# Tuning a nanobody against archaeal Rpo5, one mutation at a time

The target is DNA-directed RNA polymerase subunit Rpo5 from unclassified Theionarchaea; the sequence shown may be one domain of it. Residues are numbered sequentially along each chain.

Target (Rpo5): MKFDPTHHEIVPEHIKLEDEEVEKLLKDYDITKDKLPLIKVTDPIVKAIGAKPGQVLKIVRKGSPAGEAVAYRLVVK

Starting nanobody: QVQLVESGGGSVQAGGSLRLSCAASGSIRSLSLVGWFRQAPGKEREGVAALDIAIGFPYYADSVKGRFTVSLDNAKNTVYLQMNSLKPEDTALYYCAASTIFSSGALPPEEYDYWGQGTQVTVSA

In silico complex, binder last:
Amino acid sequence: MKFDPTHHEIVPEHIKLEDEEVEKLLKDYDITKDKLPLIKVTDPIVKAIGAKPGQVLKIVRKGSPAGEAVAYRLVVK
Amino acid sequence: QVQLVESGGGSVQAGGSLRLSCAASGSIRSLSLVGWFRQAPGKEREGVAALDIAIGFPYYADSVKGRFTVSLDNAKNTVYLQMNSLKPEDTALYYCAASTIFSSGALPPEEYDYWGQGTQVTVSA
């Protein structure tokens, strides 16, 4: 099979959350920031969007077979 | 500590298919990245495919794009590598690896902290 439909999949959106959004997220999930999954500040996507250590990213993938998938990651050095 | 166990390797003729499985000792949802690597004798270990566990987004090496598919089965706590249209060049020891820290450069082995023991794949002409 030469055609691969995955070449048409939309790249996940990476959104820097504001401090108020982060506080709501942590309260809603009843967790502290250190319990979030991590992504390094050296990551090419983190560099591209200008995110800094301590910021939280919301990742949205809309083209998955299950519809929309959302994850949160804390930027670390 | 995460322990990873690969299975599903074997011998197949060129053009054939195999499905590799990677089972994790803990919940696979606690990982950020699960990858498949391979190493032929005398060569460096190379990334083949990887999966962003949180959102299901796949990464592939150019050499396997369109032929291999990585996927997650949450109910079985297992990541799969479906390998189709196999070539003799795919012959290698295949490893499952995982990281708790995500990297969008998902194929370098340096991004991975936990490694399985490997499962042999042999593709004959």

Nothing described here has been made or tested in a laboratory: the structures and the binding outcomes are all computed predictions.

## S103N

The first candidate replaces serine with asparagine at binder position 103, in CDR3. Predicted binding is improved, so S103N is carried forward and this design becomes the incumbent, the best so far, against which the next candidate is compared. In the starting design, S103 only grazes D43, an acidic residue in a target loop. N103 makes fuller contact with it, and the neighboring binder residue F102 gains a backbone-to-backbone hydrogen bond with target K40. Asparagine is larger than serine and still polar, which probably helps it reach D43 while suiting a charged neighbor.

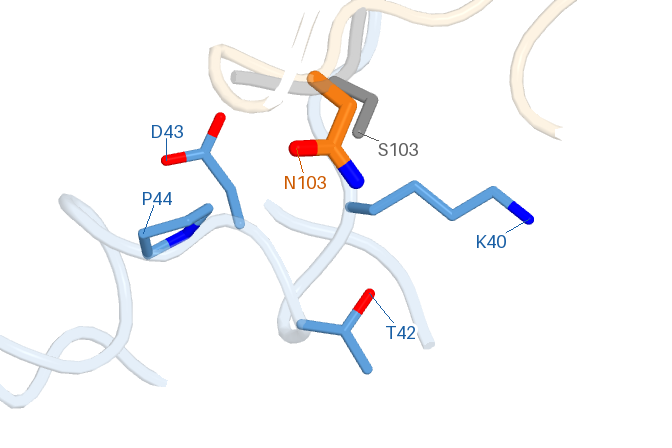
S103N in close-up, with the old side chain in gray, the new one in orange and target residues K40, T42, D43 and P44 in blue. In every panel, a dashed line is a polar contact in that particular model; the text follows the consensus of the predictions, so the two can differ.

## N103F

The same CDR3 position now changes from asparagine to phenylalanine. This candidate ranks far worse in the predictions, and the incumbent keeps N103. There, the asparagine rests against target D43. With F103, the model finds no placement of the binder it can trust, so there are no new contacts to interpret. Phenylalanine is bulkier than asparagine and cannot offer a polar group to D43; its size is a likely part of the problem.

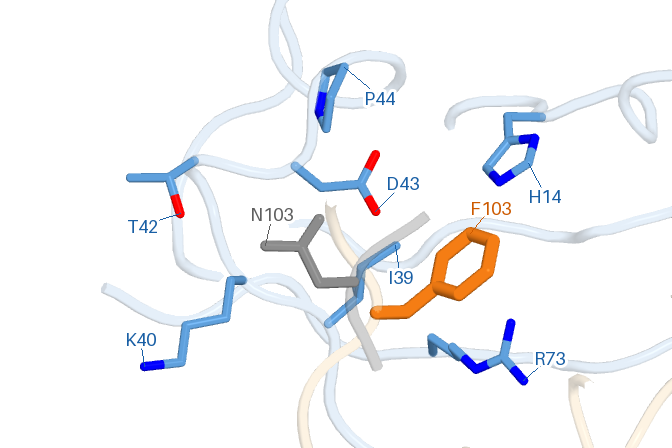
N103F laid onto the earlier design's pose, with target residues H14, I39, K40, T42, D43, P44 and R73.

## S104T

One step along CDR3, serine 104 becomes threonine. Predicted affinity falls sharply, and the mutation is dropped. In the incumbent, S104 holds target D43 in two ways, with one hydrogen bond from its backbone and another from its side chain. Threonine also carries a hydroxyl group, so the ability to hydrogen-bond is not lost in principle, yet the modelled complex is no longer dependable. The added bulk of threonine may be more than this spot tolerates.

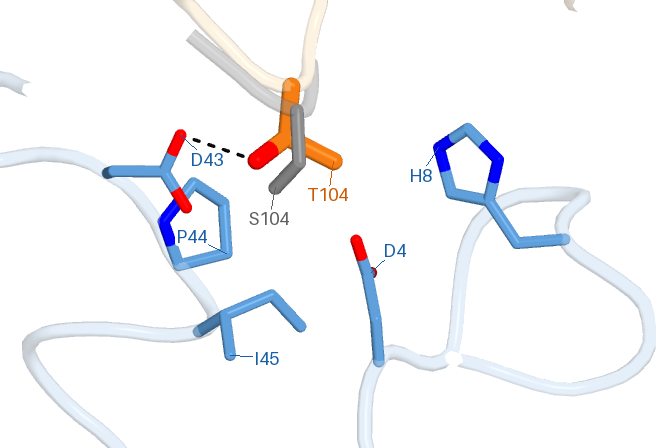
S104T, with target residues D4, H8, D43, P44 and I45.

## S99T

This candidate makes the same type of swap, serine to threonine, at position 99 near the start of CDR3. It is predicted to bind far more weakly, and S99 stays. Unlike S104, S99 has no lasting contact with the target in the incumbent. The variant gives no reliable complex either, so the contacts do not explain the loss. An effect on the binder's own loop is possible, but nothing here demonstrates it.

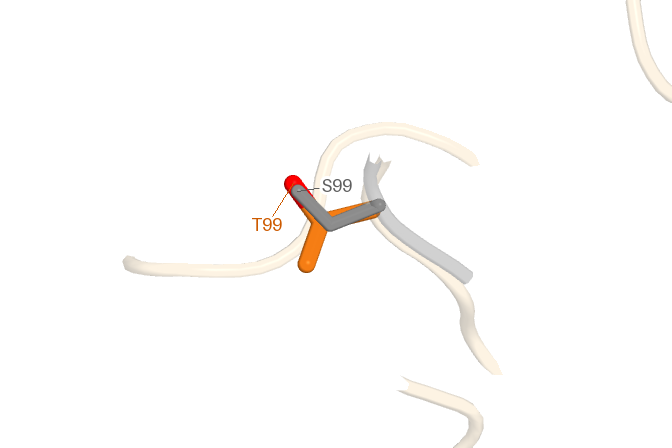
S99T, where no target residue is close enough to be drawn.

## F102L

Position 102, in the middle of CDR3, changes from phenylalanine to leucine. The mutation is computed to be strongly unfavorable, and the incumbent stands. F102 does two jobs there: its backbone pairs with the backbones of target L38 and K40, and its side chain lies against I39 and R73, all on target strands. Leucine is also nonpolar, but it has no aromatic ring, and the model cannot place the variant with confidence. The ring itself may therefore matter.

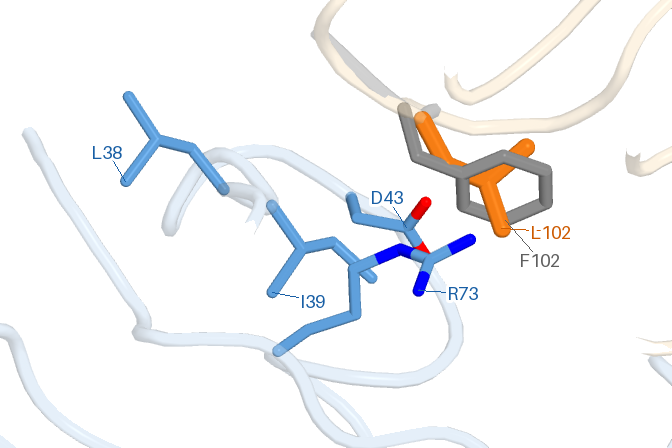
F102L, with target residues L38, I39, D43 and R73.

## G105L

Glycine 105, further along CDR3, becomes leucine. Predicted binding is improved, and G105L joins S103N in a new incumbent. Glycine has no side chain to offer and merely brushes target P44, at a helix. L105 covers that proline, a nonpolar pairing that plausibly accounts for the gain. The change has costs: F102 loses its backbone hydrogen bond with K40, and N103 slips back to marginal contact with D43. On balance, the prediction still favors leucine.

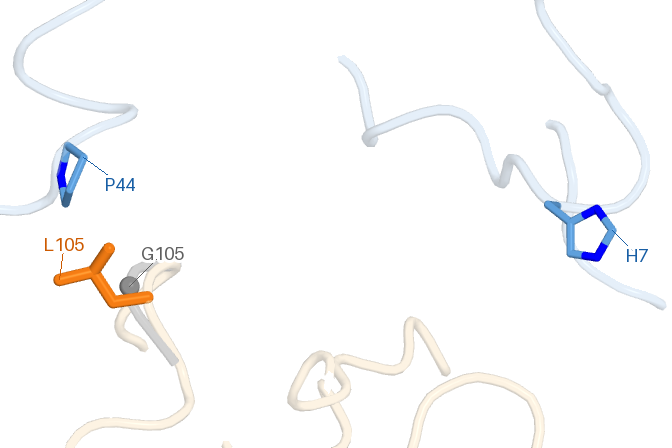
G105L, with target residues H7 and P44.

## F102Y

Phenylalanine 102 is now exchanged for tyrosine, which keeps the ring and adds a hydroxyl group. The candidate ranks worse, though not drastically so, and F102 is retained. The listed contacts are identical before and after: a backbone hydrogen bond with target L38, and side-chain contact with I39 and R73. The contacts therefore do not reveal the cost. One possibility is that the extra polar group is poorly accommodated beside nonpolar I39.

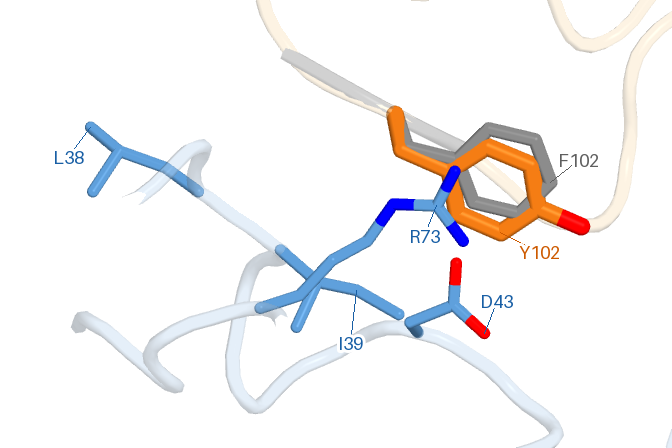
F102Y, with target residues L38, I39, D43 and R73.

## P58H

Attention shifts to CDR2, where proline 58 becomes histidine. Predicted affinity falls by a large margin, and the mutation is not kept. In the incumbent, P58 sits at the edge of the interface, only just meeting target E9 and R61. With H58, the predicted complex loses its reliability altogether. So slight a contact cannot readily explain so large a drop, and the cause remains open.

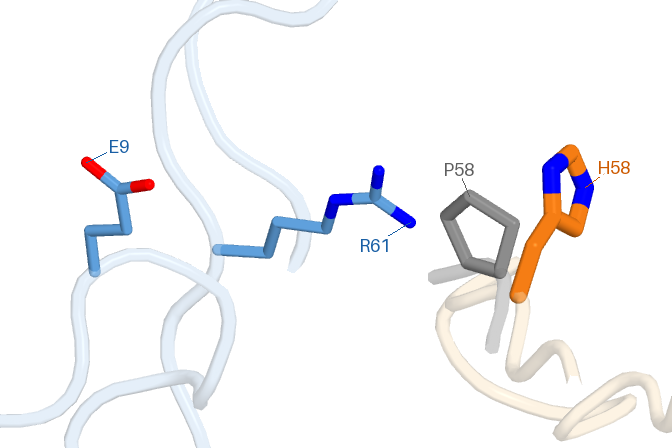
P58H, with target residues E9 and R61.

## P58S

The same proline is replaced by serine, a smaller polar residue. This candidate is predicted to bind more weakly, by a plain rather than a dramatic margin, so P58 remains. Here the complex can still be modelled, and it shows that S58 has no steady contact with the target: even the light touch on E9 and R61 is gone. Serine's smaller size may explain that lost contact, but whether it accounts for the whole decline is uncertain.

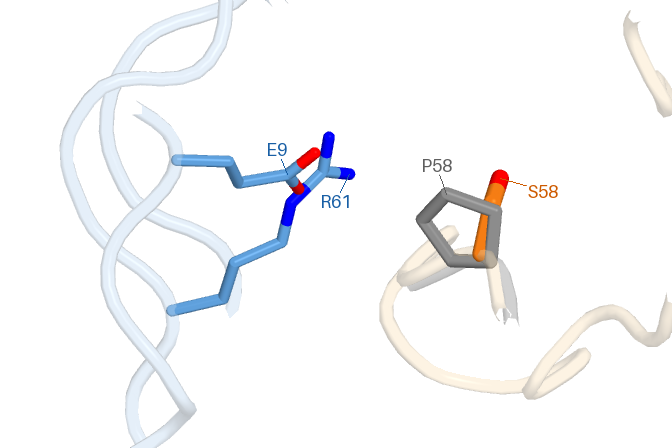
P58S, with target residues E9 and R61.

## F57A

Next door in CDR2, phenylalanine 57 is cut back to alanine. Predicted binding is reduced, and the incumbent keeps F57. That phenylalanine spreads over target E9, V11, P12 and R61. Alanine, with a single carbon in its side chain, retains contact with R61 alone. It is probably too small to cover this patch.

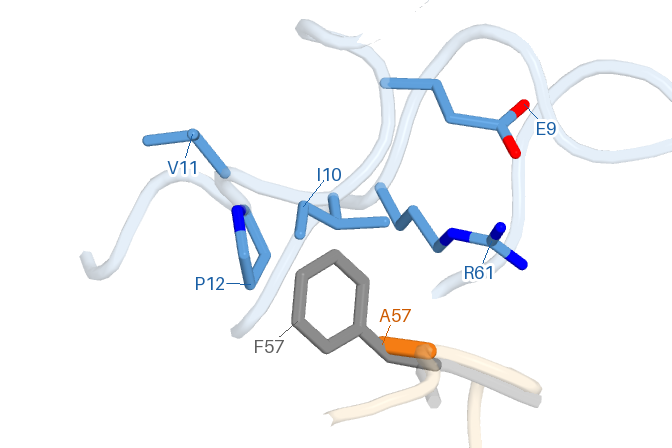
F57A, with target residues E9, I10, V11, P12 and R61.

## F57I

At the same position, phenylalanine gives way to isoleucine, a mid-sized nonpolar residue. It too ranks worse, and the mutation is set aside. I57 keeps more than alanine does, touching both P12 and R61, while the contacts with E9 and V11 disappear. Since isoleucine is well able to sit against a proline, the contacts alone leave it unclear why this candidate falls short.

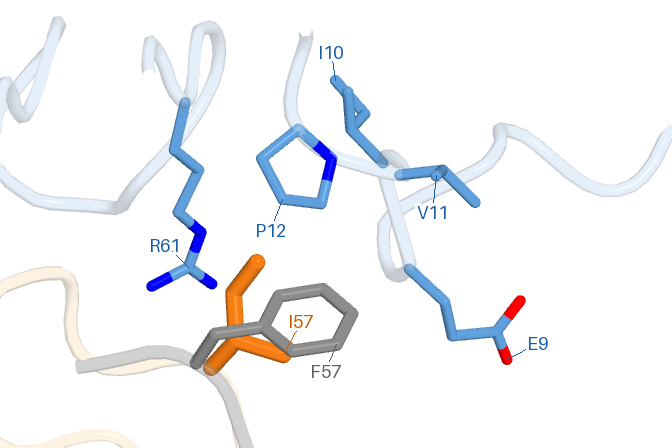
F57I, with target residues E9, I10, V11, P12 and R61.

## F102D

Back in CDR3, phenylalanine 102 is replaced by aspartate, which is smaller and negatively charged. The mutation is computed to be highly unfavorable and goes no further. F102 in the incumbent rests on I39 and R73 of the target while its backbone bonds to L38. An acid might be expected to welcome R73, but the model reaches no trustworthy arrangement. Any attraction to that arginine evidently does not make up for losing a nonpolar ring beside I39.

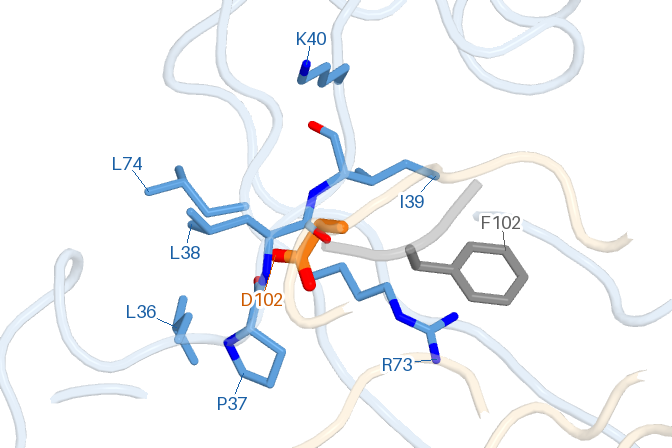
F102D laid onto the earlier design's pose, with target residues L36, P37, L38, I39, K40, R73 and L74.

## G56M

In CDR2, glycine 56 becomes methionine. The predicted result is a worse rank, and G56 is kept. Its contribution to the incumbent is a hydrogen bond from its backbone to target R61, and M56 preserves it. Binder residue I55 even gains contact with target I59. The contacts, then, do not show what is lost; a long side chain where there was none may simply be hard to fit.

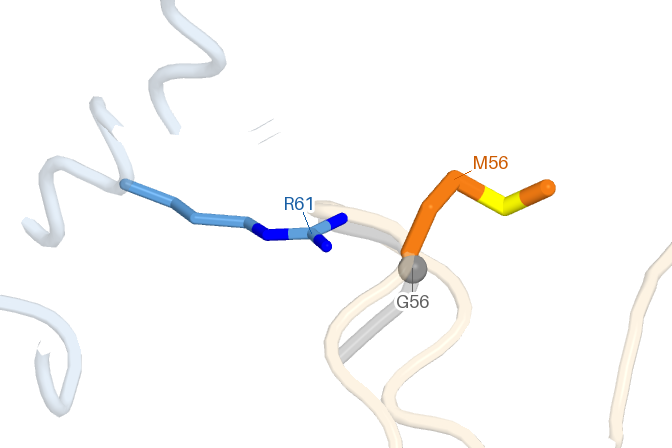
G56M, with target residue R61.

## N103R

Asparagine 103 is changed to arginine, placing a positive charge near the acidic D43. Predicted affinity drops severely, and N103 survives. In this incumbent, N103 makes only marginal contact with D43, so an opposite charge looks attractive on paper. Yet the variant has no dependable modelled complex. Arginine, like phenylalanine before it, is much larger than asparagine, and size may again outweigh other merits.

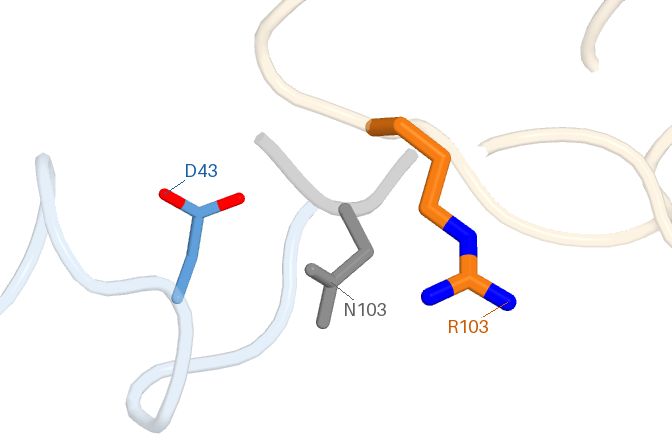
N103R, with target residue D43.

## F102Q

Position 102 is tried with glutamine, which is polar but uncharged. The candidate is predicted to bind far more weakly, and the incumbent is unchanged. The contacts at stake are the familiar ones: L38 through the backbone, I39 and R73 through the side chain. No reliable complex emerges with Q102. Removing the charge that aspartate carried does not rescue the position, which fits a need for a nonpolar aromatic residue.

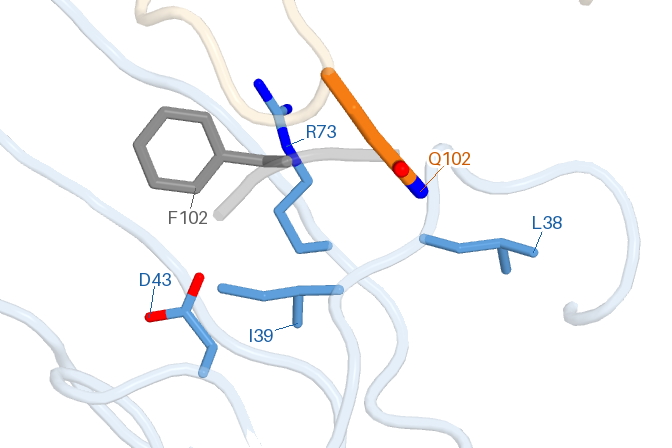
F102Q, with target residues L38, I39, D43 and R73.

## F57L

Phenylalanine 57 in CDR2 becomes leucine. Predicted binding is improved, and F57L is carried forward alongside S103N and G105L. L57 touches P12 and R61 and gives up E9 and V11, exactly the contacts seen with isoleucine, so its own contacts cannot explain the gain. The differences lie in CDR3: F102 regains its backbone hydrogen bond with K40, while N103 hydrogen-bonds to T42 and again rests on D43. S104 loses its contact with I45. These CDR3 gains may be what tips the balance.

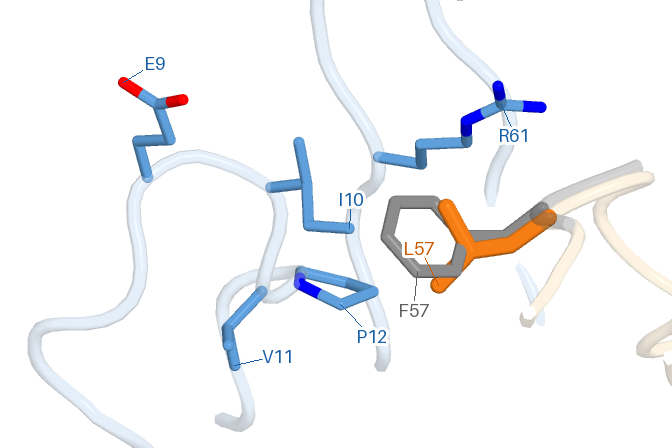
F57L, with target residues E9, I10, V11, P12 and R61.

## I101V

Isoleucine 101 in CDR3 is trimmed to valine. Predicted binding is essentially unchanged, and since there is no gain, I101 stays. Both residues lie against the same three strand residues of the target, L38, I39 and K40. Valine is only one carbon smaller and equally nonpolar, which fits the neutral result.

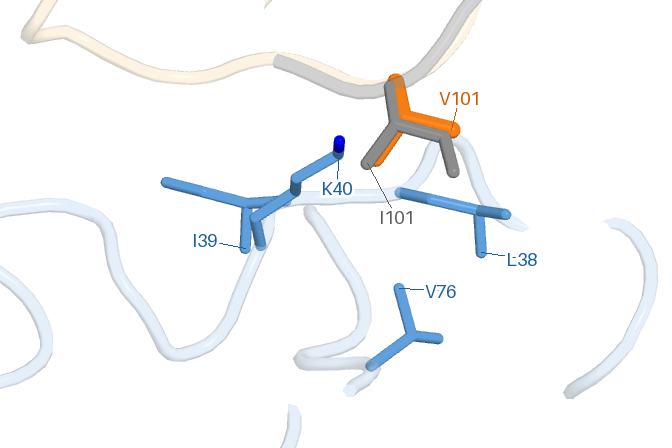
I101V, with target residues L38, I39, K40 and V76.

## The final design

The best candidate carries S103N/G105L/F57L. It is predicted to bind far more tightly than the starting nanobody, and its modelled interface is a confident one.

Final nanobody: QVQLVESGGGSVQAGGSLRLSCAASGSIRSLSLVGWFRQAPGKEREGVAALDIAIGLPYYADSVKGRFTVSLDNAKNTVYLQMNSLKPEDTALYYCAASTIFNSLALPPEEYDYWGQGTQVTVSA

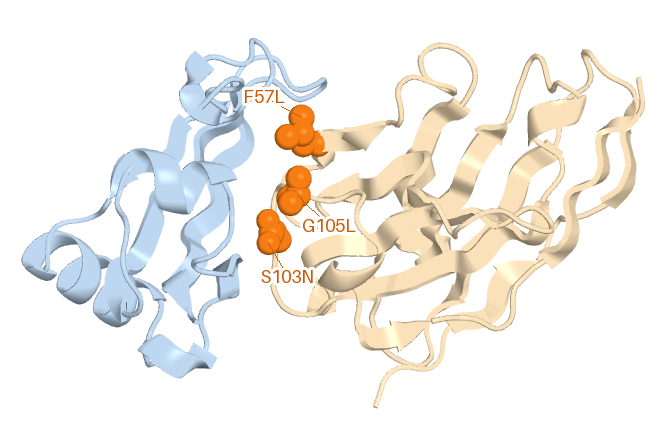
The whole final complex, with the target in pale blue, the binder in pale orange and the side chains that differ from the start as orange spheres.

## What this target wants from a binder

The predictions favor a CDR3 that runs along the target strand at L38 to K40 and continues over the loop and helix at T42 to P44. Position 102 is the most thoroughly tested: phenylalanine is preferred, tyrosine is a lesser substitute, and leucine, aspartate and glutamine all fare far worse. Position 101 wants a nonpolar side chain, and isoleucine and valine serve about equally.

Near D43, modest polar residues do best. Asparagine at 103 outranks serine, while bulky phenylalanine and arginine are heavily penalized, even though arginine has the opposite charge. Serine at 104 is worth keeping, since even threonine is costly. At 105, leucine gives P44 a nonpolar partner that glycine cannot.

In CDR2, leucine is favored at 57 over phenylalanine, isoleucine and alanine, though the local contacts do not say why it beats isoleucine. Glycine 56 and proline 58 are best left alone, as is serine 99 in CDR3, for reasons the contacts leave unclear. The final model also pairs binder D52 with target R73 and binder E111 with target K40 through salt bridges. Neither acid was varied, so their importance is untested, but opposite charges make them sensible to preserve.